User: The target is acylphosphatase from Gammaproteobacteria: MNEQGPICYTGTVSGKVQGVFFRAEARENARRLGLTGWARNLRDGRVEFMVCGDRDPVETFVSWLHQGTPLSKVDEVRLTSAPYKQFSGFEILKDHD

The starting nanobody, numbered sequentially, is: QVQLVESGGGLVQAGGSLRLSCAASGRTDSILYIGWFRQAPGKEREIVGAINTLFDKTYYADSVRGRVTISRDYAQNTVYLQMNSLKPEDTAVYYCAAAGVFISGGGTSESYYDYWGQGTQVTVSS

Backbone model:
């Protein structure tokens, strides 16, 4: 509830979100907004992510997650705060086993 | 690991106003929702309103819409419930509650909240 420096959120996106360029678009949006972190596919069909940066750009990124890509169908975005961590950029990680 | 303490309750005449406070301590940086709930004698606990800290978006139950406002004091980790034009049916124990999970469309169900204050009594006399 405090206005503090850079923040991190981790979470998942459910729906038709794999095989529809979702992670690639997430990376592009994060780069455009100056955000760092990662995204990866989970075995259950969700996309998992971590996003870090200034509050307003992070809010814009989370808003985009609800929209997704033209080929996707986003059913739910779920996230929690995470301890801040420095990343050099926004990466697409290998699929989670 | 999050503690919530309500204050500001009391006796007020119908038509009056009252400001409730919810002071948060502990791991307050993990809070993504603060909700206000109330329970009148013999009734189920019901939502009054909520605020998510990610978008600062507020929700108000229809029964209080237009009469209450939720606001935040970031420096003191405190959320306020300003209640105006109070009615006898607003008499209840008021609770604040907190959740550390954001779900799109969430925040209105009491089962969503993990941390609860002890409550503060509001009594509105006619």
């Amino acid at each position: 509830m405090n206005e503090q420096g850079p923040i991190c959120y981790t979470g998942t996106v459910s729906g038709k979100v794999q095989g529809v360029f979702f992670r690639a678009e997430a990376r592009e949006n994060a780069r455009r907004l100056g955000l760092t972190g990662w995204a990866r596919n989970l075995r259950d069909g969700r996309v998992e992510f971590m996003v870090c940066g200034d509050r307003d750009p992070v809010e814009t990124f989370v808003s985009w997650l609800h929209q997704g890509t033209p080929l996707s169908k986003v059913d739910e975005v779920r996230l929690t705060s995470a301890p801040y961590k420095q990343f050099s950029g926004f990466e697409i990680l290998k699929d989670h086993d | 690991q999050v503690q919530l303490v309500e204050s500001g309750g009391g006796l007020v005449q119908a038509g009056g106003s009252l400001r409730l406070s919810c002071a948060a301590s502990g791991r307050t940086d993990s809070i993504l929702y603060i909700g206000w709930f109330r329970q009148a004698p013999g009734k189920e606990r019901e939502i009054v309103g909520a605020i998510n800290t990610l978008f600062d978006k507020t929700y108000y139950a229809d029964s209080v819409r237009g009469r209450v406002t939720i606001s935040r004091d970031y420096a003191q980790n405190t959320v306020y419930l300003q209640m105006n034009s109070l009615k006898p049916e607003d008499t209840a124990v008021y609770y604040c509650a907190a959740a550390g999970v954001f779900i799109s469309g969430g925040g209105t169900s009491e089962s969503y909240y993990d941390y609860w204050g002890q409550g503060t009594q509001v009594t509105v006399s006619s």

Expert: All structures and outcomes here are computed, not measured, with each effect drawn from comparing predicted interfaces.

User: What happens with binder mutations aspartate 29 to asparagine and serine 104 to lysine? Asp29 grazes target Met1, while Ser104 touches target His66 and hydrogen-bonds to the Val77 backbone.

Expert: The variant ranks worse than the start, which remains the incumbent. No reliable pose emerges. Lysine may be unable to replace serine's short-range bond, though either mutation could be responsible.

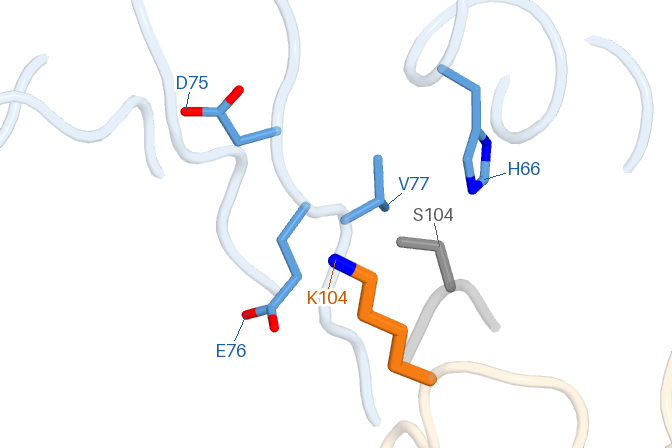
Serine 104 to lysine, overlaid on the earlier pose near His66 and Val77, with the old side chain gray, the new orange and target residues blue. Here and below, any dashes link polar atoms that lie close in one sampled model; the discussion ignores those that don't recur across predictions.

User: Take aspartate 29 to glutamate, serine 30 to leucine, threonine 53 to asparagine and phenylalanine 55 to aspartate. On the target, Asp29 and Thr53 touch Met1, Ser30 grazes Ser81, and Phe55 meets Glu59 and Val62.

Expert: Predicted binding is worse, and the pose uncertain. Aspartate beside the target's Glu59 could be repelled, but nothing isolates that mutation.

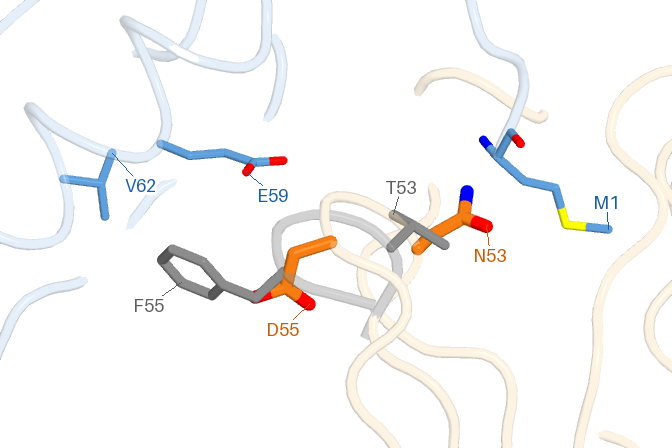
Phenylalanine 55 to aspartate and threonine 53 to asparagine, overlaid near target Met1, Glu59 and Val62.

User: How about phenylalanine 55 to leucine with valine 101 to proline? Phe55 has those same partners, and Val101 rests on target Thr80.

Expert: This also ranks worse, with no dependable placement. Leucine may cover less of the helix, or proline may distort CDR3.

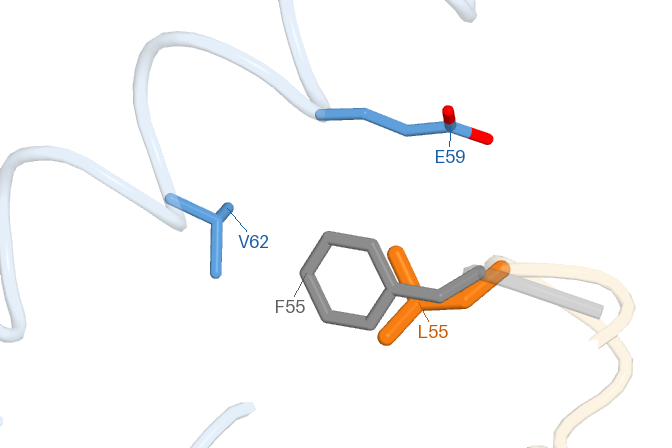
Phenylalanine 55 to leucine, overlaid near target Glu59 and Val62.

User: And phenylalanine 102 to tyrosine? This CDR3 residue lies against target His66 and Leu79, pairing backbones with Leu79.

Expert: It ranks far better and becomes the incumbent. Tyr102 keeps those contacts, reaches target Val77 and hydrogen-bonds to His66, which now touches binder Phe55 instead of Ser104. The hydroxyl probably adds a polar anchor without sacrificing ring packing.

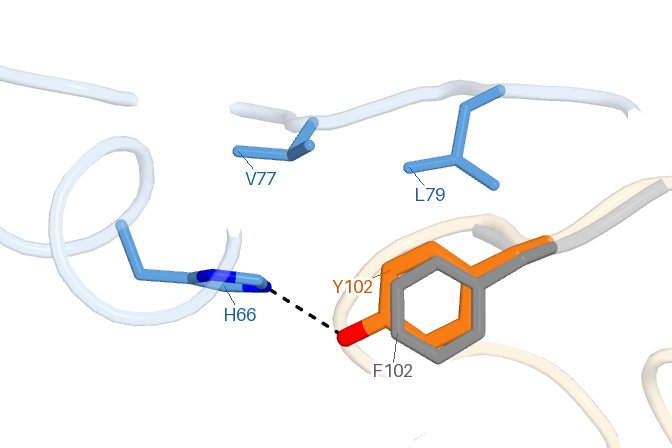
Phenylalanine 102 to tyrosine, with target His66, Val77 and Leu79.

User: Consider threonine 28 to histidine, threonine 53 to leucine, leucine 54 to threonine and glycine 100 to serine. Thr28 has no stable partner, Thr53 makes a backbone hydrogen bond with target Arg55, Leu54 contacts target Tyr9 and Val62, and Gly100 brushes target Leu79 and Thr80.

Expert: The variant is predicted to bind far worse and has no trustworthy pose. Losing hydrophobic bulk at 54 is one possible cause among several.

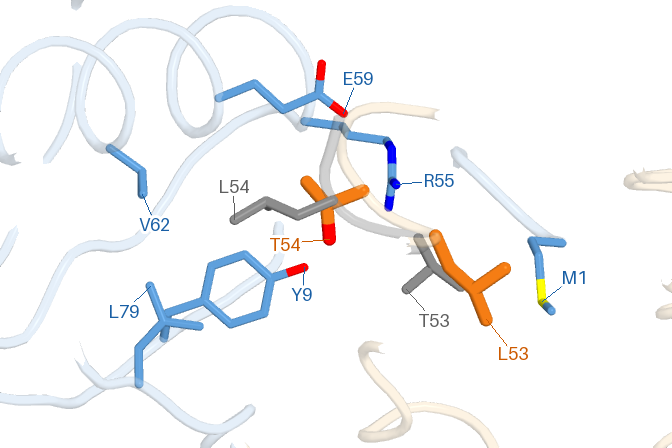
Leucine 54 to threonine and threonine 53 to leucine, overlaid near target Tyr9, Arg55 and Val62.

User: What about isoleucine 103 to serine? Ile103 lies across target Glu76 and Arg78.

Expert: It ranks far worse, without a convincing pose. In this loop, serine probably cannot make up for isoleucine's packing against those long side chains.

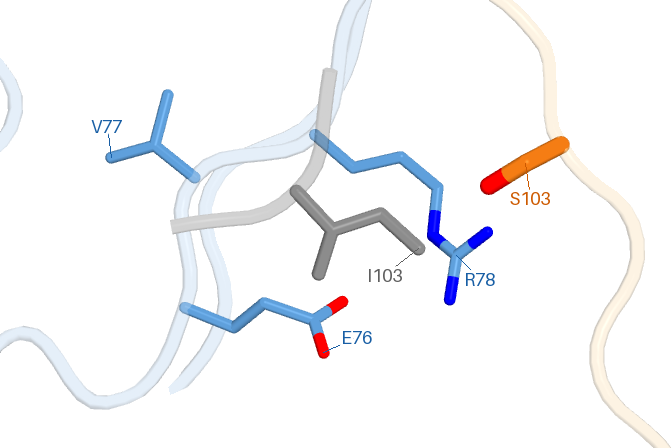
Isoleucine 103 to serine, overlaid near target Glu76 and Arg78.

User: And serine 104 to methionine? Ser104 sits against target Val77, bonding to its backbone through both main chain and side chain.

Expert: Predicted binding gets worse. Met104 keeps the main-chain bond and touches target His66, Asp75, Glu76 and Val77, but the hydroxyl's bond disappears, as does binder Tyr102's contact with Val77. Broader packing apparently cannot replace that precise bond.

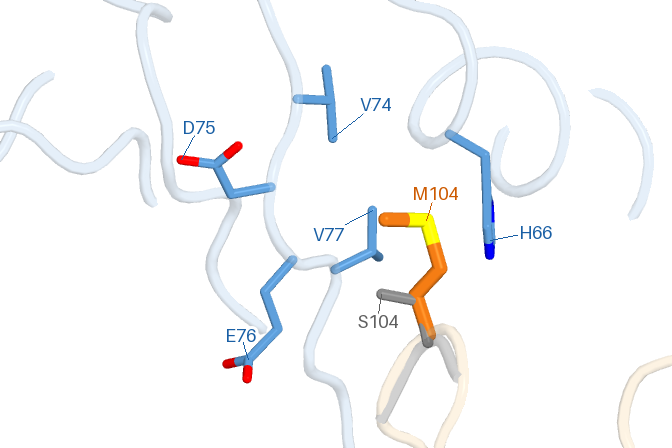
Serine 104 to methionine, with target His66, Asp75, Glu76 and Val77.

User: How does leucine 54 to tyrosine fare? The leucine nestles against target Tyr9 and Val62.

Expert: It ranks far worse, and its placement is unresolved. The larger, rigid ring may not fit between the target's strand and helix.

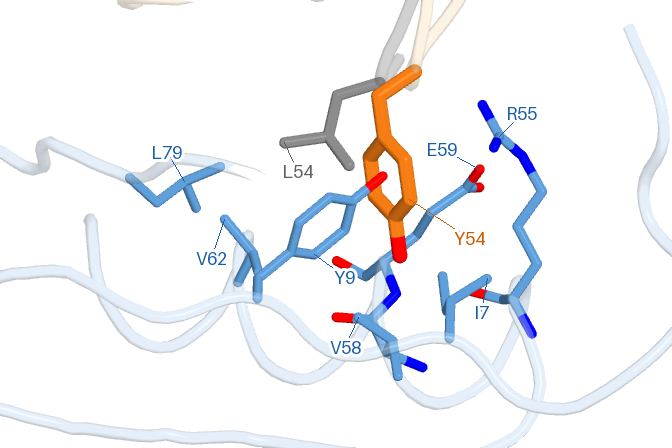
Leucine 54 to tyrosine, overlaid near target Tyr9, Val62 and Leu79.

User: What of threonine 53 to isoleucine? Thr53 has the backbone hydrogen bond with target Arg55.

Expert: The variant ranks worse. Ile53 loses that bond and merely skims target Met1. A bulkier, nonpolar side chain may shift CDR2 out of bonding position.

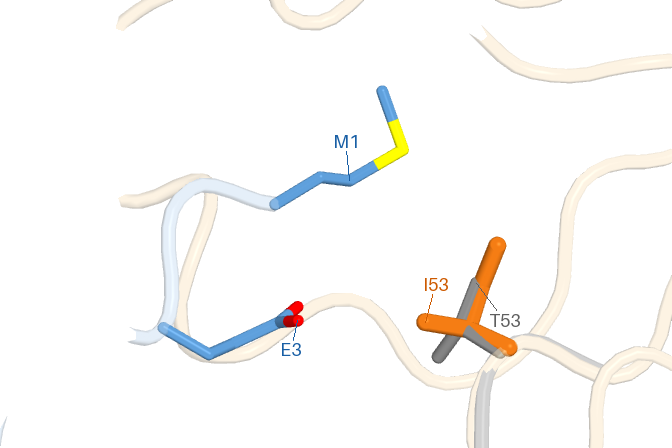
Threonine 53 to isoleucine, with target Met1 and Glu3.

User: Try leucine 54 to isoleucine with glycine 100 to leucine. Leu54 touches target Tyr9 and Val62, while Gly100 grazes target Leu79 and Thr80.

Expert: This pair ranks better and is carried forward. Ile54 keeps Tyr9 and trades Val62 for Leu79, Leu100 remains marginal, and the binder's framework Val79 gains contact with target Met1. Isoleucine's branching may suit this hydrophobic patch, though the mutations' effects cannot be separated.

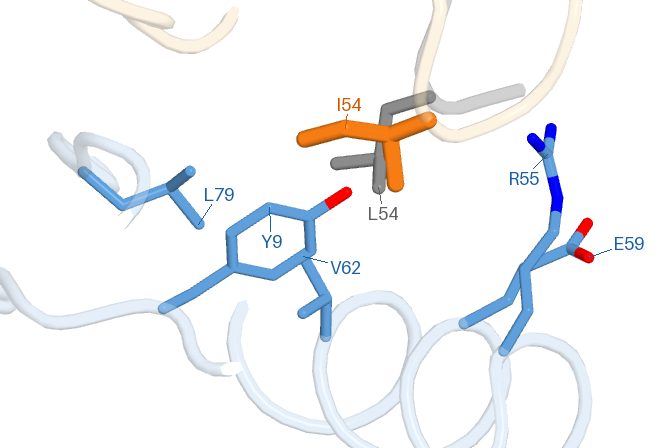
Leucine 54 to isoleucine, with target Tyr9, Val62 and Leu79.

User: Now take isoleucine 103 to serine, glycine 105 to lysine, glutamate 110 to glutamine and tyrosine 112 to glutamate. Only Ile103 has steady contacts, with target Glu76 and Arg78.

Expert: The variant is predicted to bind better, so all four join the incumbent. Ser103 hydrogen-bonds to Glu76 and Lys105 leans on it, while Gln110 and Glu112 have no lasting contacts. Serine ranked far worse alone, so context matters: perhaps the neighboring lysine helps it engage the acidic side chain.

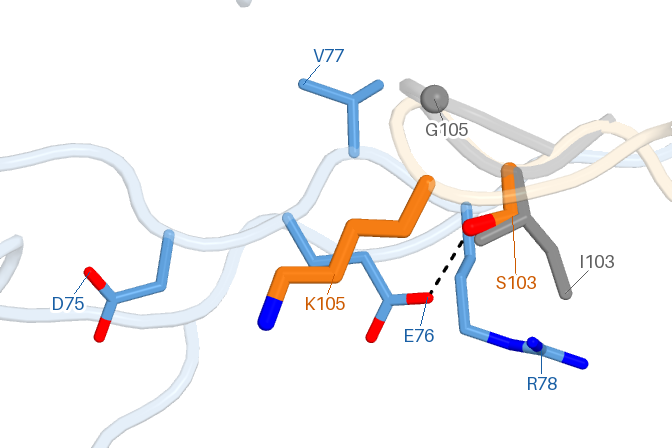
Isoleucine 103 to serine and glycine 105 to lysine, with target Glu76 and Arg78.

User: What about threonine 28 to glycine, leucine 32 to isoleucine, isoleucine 34 to arginine and leucine 100 to methionine? On the target, Leu32 packs against Tyr9, Leu79 and Thr80, Thr28 brushes Met1, and Leu100 brushes Leu79 and Thr80. Ile34 has no stable partner.

Expert: Together they rank worse, although binder Tyr102 regains target Val77. Ile32 only skims target Tyr9, Leu79 and Ser81, Met100 stays peripheral, and Gly28 and Arg34 make no steady contact. Looser packing at 32 is a plausible cause.

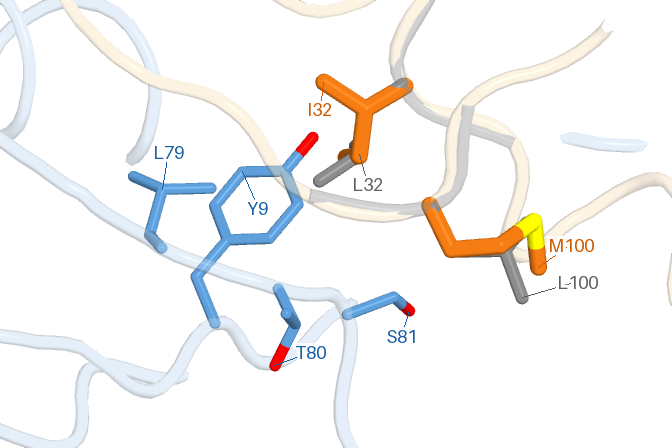
Leucine 32 to isoleucine and leucine 100 to methionine, with target Tyr9, Leu79 and Thr80.

User: Consider serine 30 to methionine, threonine 53 to serine, tyrosine 102 to tryptophan and serine 103 to aspartate. Ser30 grazes target Ser81, Thr53 bonds to target Arg55, Tyr102 to target His66 and Leu79, and Ser103 to target Glu76.

Expert: Predicted binding is far worse, with no credible pose. Tryptophan lacks tyrosine's hydroxyl and aspartate could repel Glu76, but neither can be singled out.

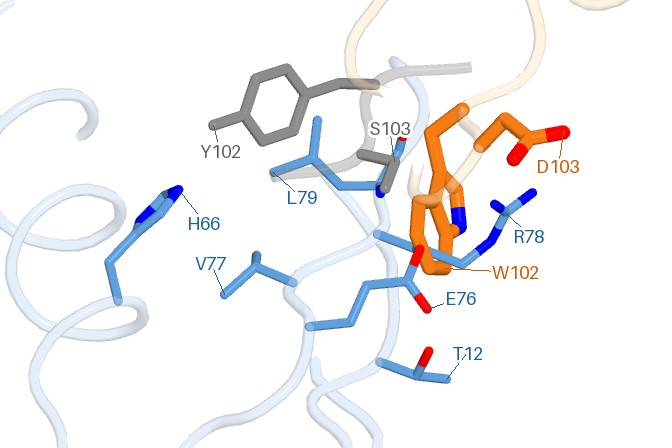
Tyrosine 102 to tryptophan and serine 103 to aspartate, overlaid near target His66, Glu76 and Leu79.

User: And isoleucine 31 to phenylalanine with threonine 53 to tyrosine? Ile31 has no steady contact, and Thr53 has its bond with target Arg55.

Expert: The pair ranks worse. Phe31 finds no partner, and Tyr53 only brushes Arg55. As with isoleucine there, extra bulk may cost the backbone bond.

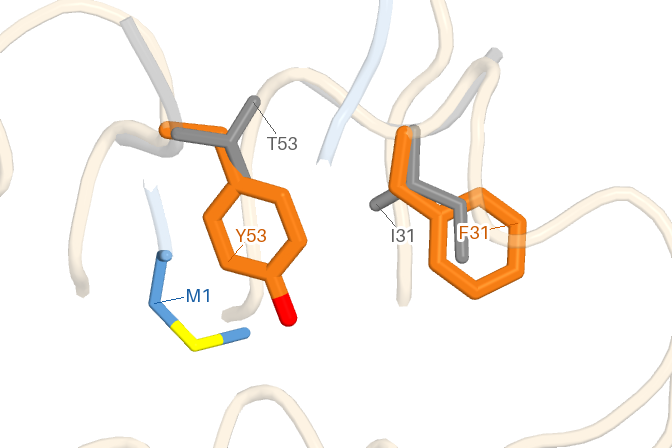
Threonine 53 to tyrosine and isoleucine 31 to phenylalanine, with target Met1.

User: Take serine 30 to threonine, tyrosine 33 to threonine, isoleucine 34 to valine and lysine 105 to arginine. Ser30 grazes target Ser81 and Lys105 touches target Glu76; the others lack stable contacts.

Expert: This ranks far worse. Yet Thr30 gains a backbone hydrogen bond with Ser81, and Arg105 keeps Glu76. Target Arg78 touches binder Ser103 and forms a salt bridge with binder Glu112, while binder Ile54 trades target Leu79 for Glu59. These contacts hardly explain the drop; Tyr33 and Ile34 may support the binder's loops.

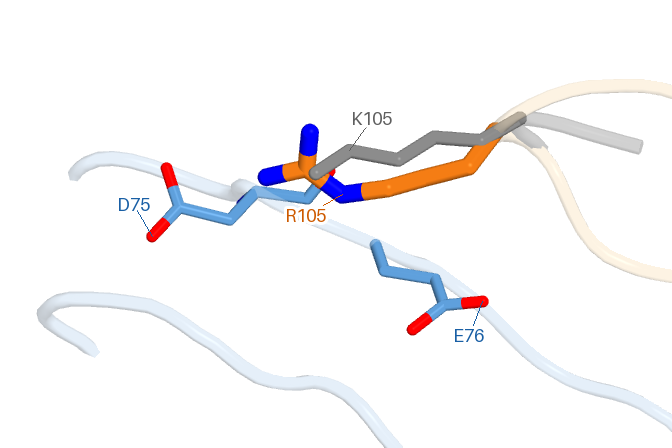
Lysine 105 to arginine, with target Asp75 and Glu76.

User: How about serine 103 to isoleucine with serine 104 to aspartate? The serines hydrogen-bond to target Glu76 and the target's Val77 backbone, respectively.

Expert: The variant is predicted to bind far worse. Ile103 packs against target Glu76 and Arg78, but binder Lys105 loses Glu76. Asp104 touches target His66 and retains only the main-chain bond to Val77. Replacing a hydroxyl with negative charge near an acidic stretch probably contributes.

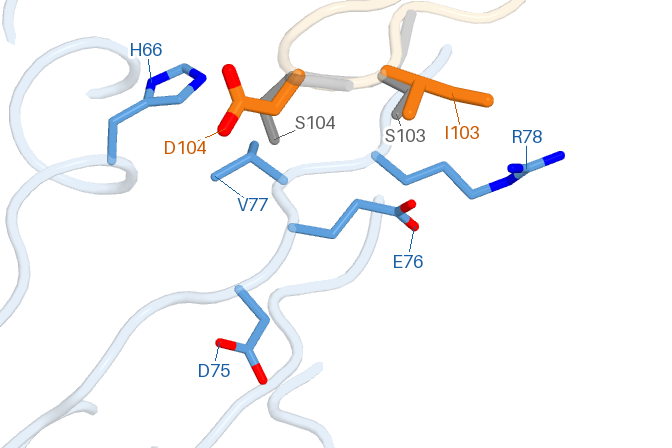
Serine 104 to aspartate and serine 103 to isoleucine, with target His66, Glu76, Val77 and Arg78.

User: And tyrosine 102 to asparagine? Tyr102 packs against and hydrogen-bonds with target His66 and Leu79.

Expert: It ranks far worse, and no reliable pose is found. Asparagine is probably too short to span both residues, so polarity alone seems insufficient.

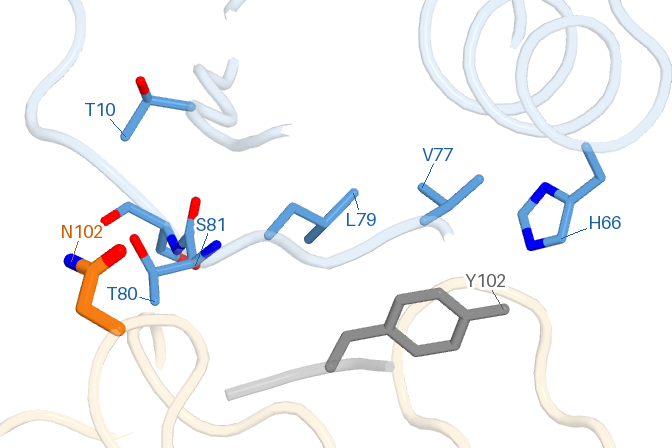
Tyrosine 102 to asparagine, overlaid near target His66, Val77 and Leu79.

User: Which design comes out best, and what does this target want?

Expert: The best carries Ile54, Leu100, Tyr102, Ser103, Lys105, Gln110 and Glu112. It ranks far better than the start, with a confidently predicted interface: QVQLVESGGGLVQAGGSLRLSCAASGRTDSILYIGWFRQAPGKEREIVGAINTIFDKTYYADSVRGRVTISRDYAQNTVYLQMNSLKPEDTAVYYCAAALVYSSKGGTSQSEYDYWGQGTQVTVSS

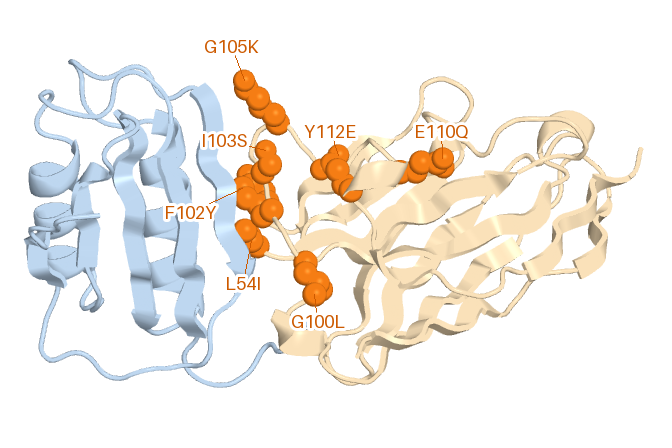
The final complex, with the target pale blue, the binder pale orange and mutated side chains as orange spheres.

The predictions favor a CDR3 that pairs with the target's strand at Val77 and Leu79. Binder position 102 wants tyrosine, combining ring packing with a bond to target His66, and 104 wants serine's small hydroxyl. Ser103 suits target Glu76 in the variant that also brings Lys105, but not alone.

Around this core, they favor aliphatic binder residues Leu32 and Ile54 against target Tyr9 and Leu79, Phe55 on the target's helix, and Thr53 near target Arg55, though the evidence for Leu32, Ile54 and Phe55 comes from combined mutations. They disfavor extra bulk at 53 and 104, tyrosine at 54, a short side chain at 102 and, more tentatively, negative charges facing target Glu59 or Glu76.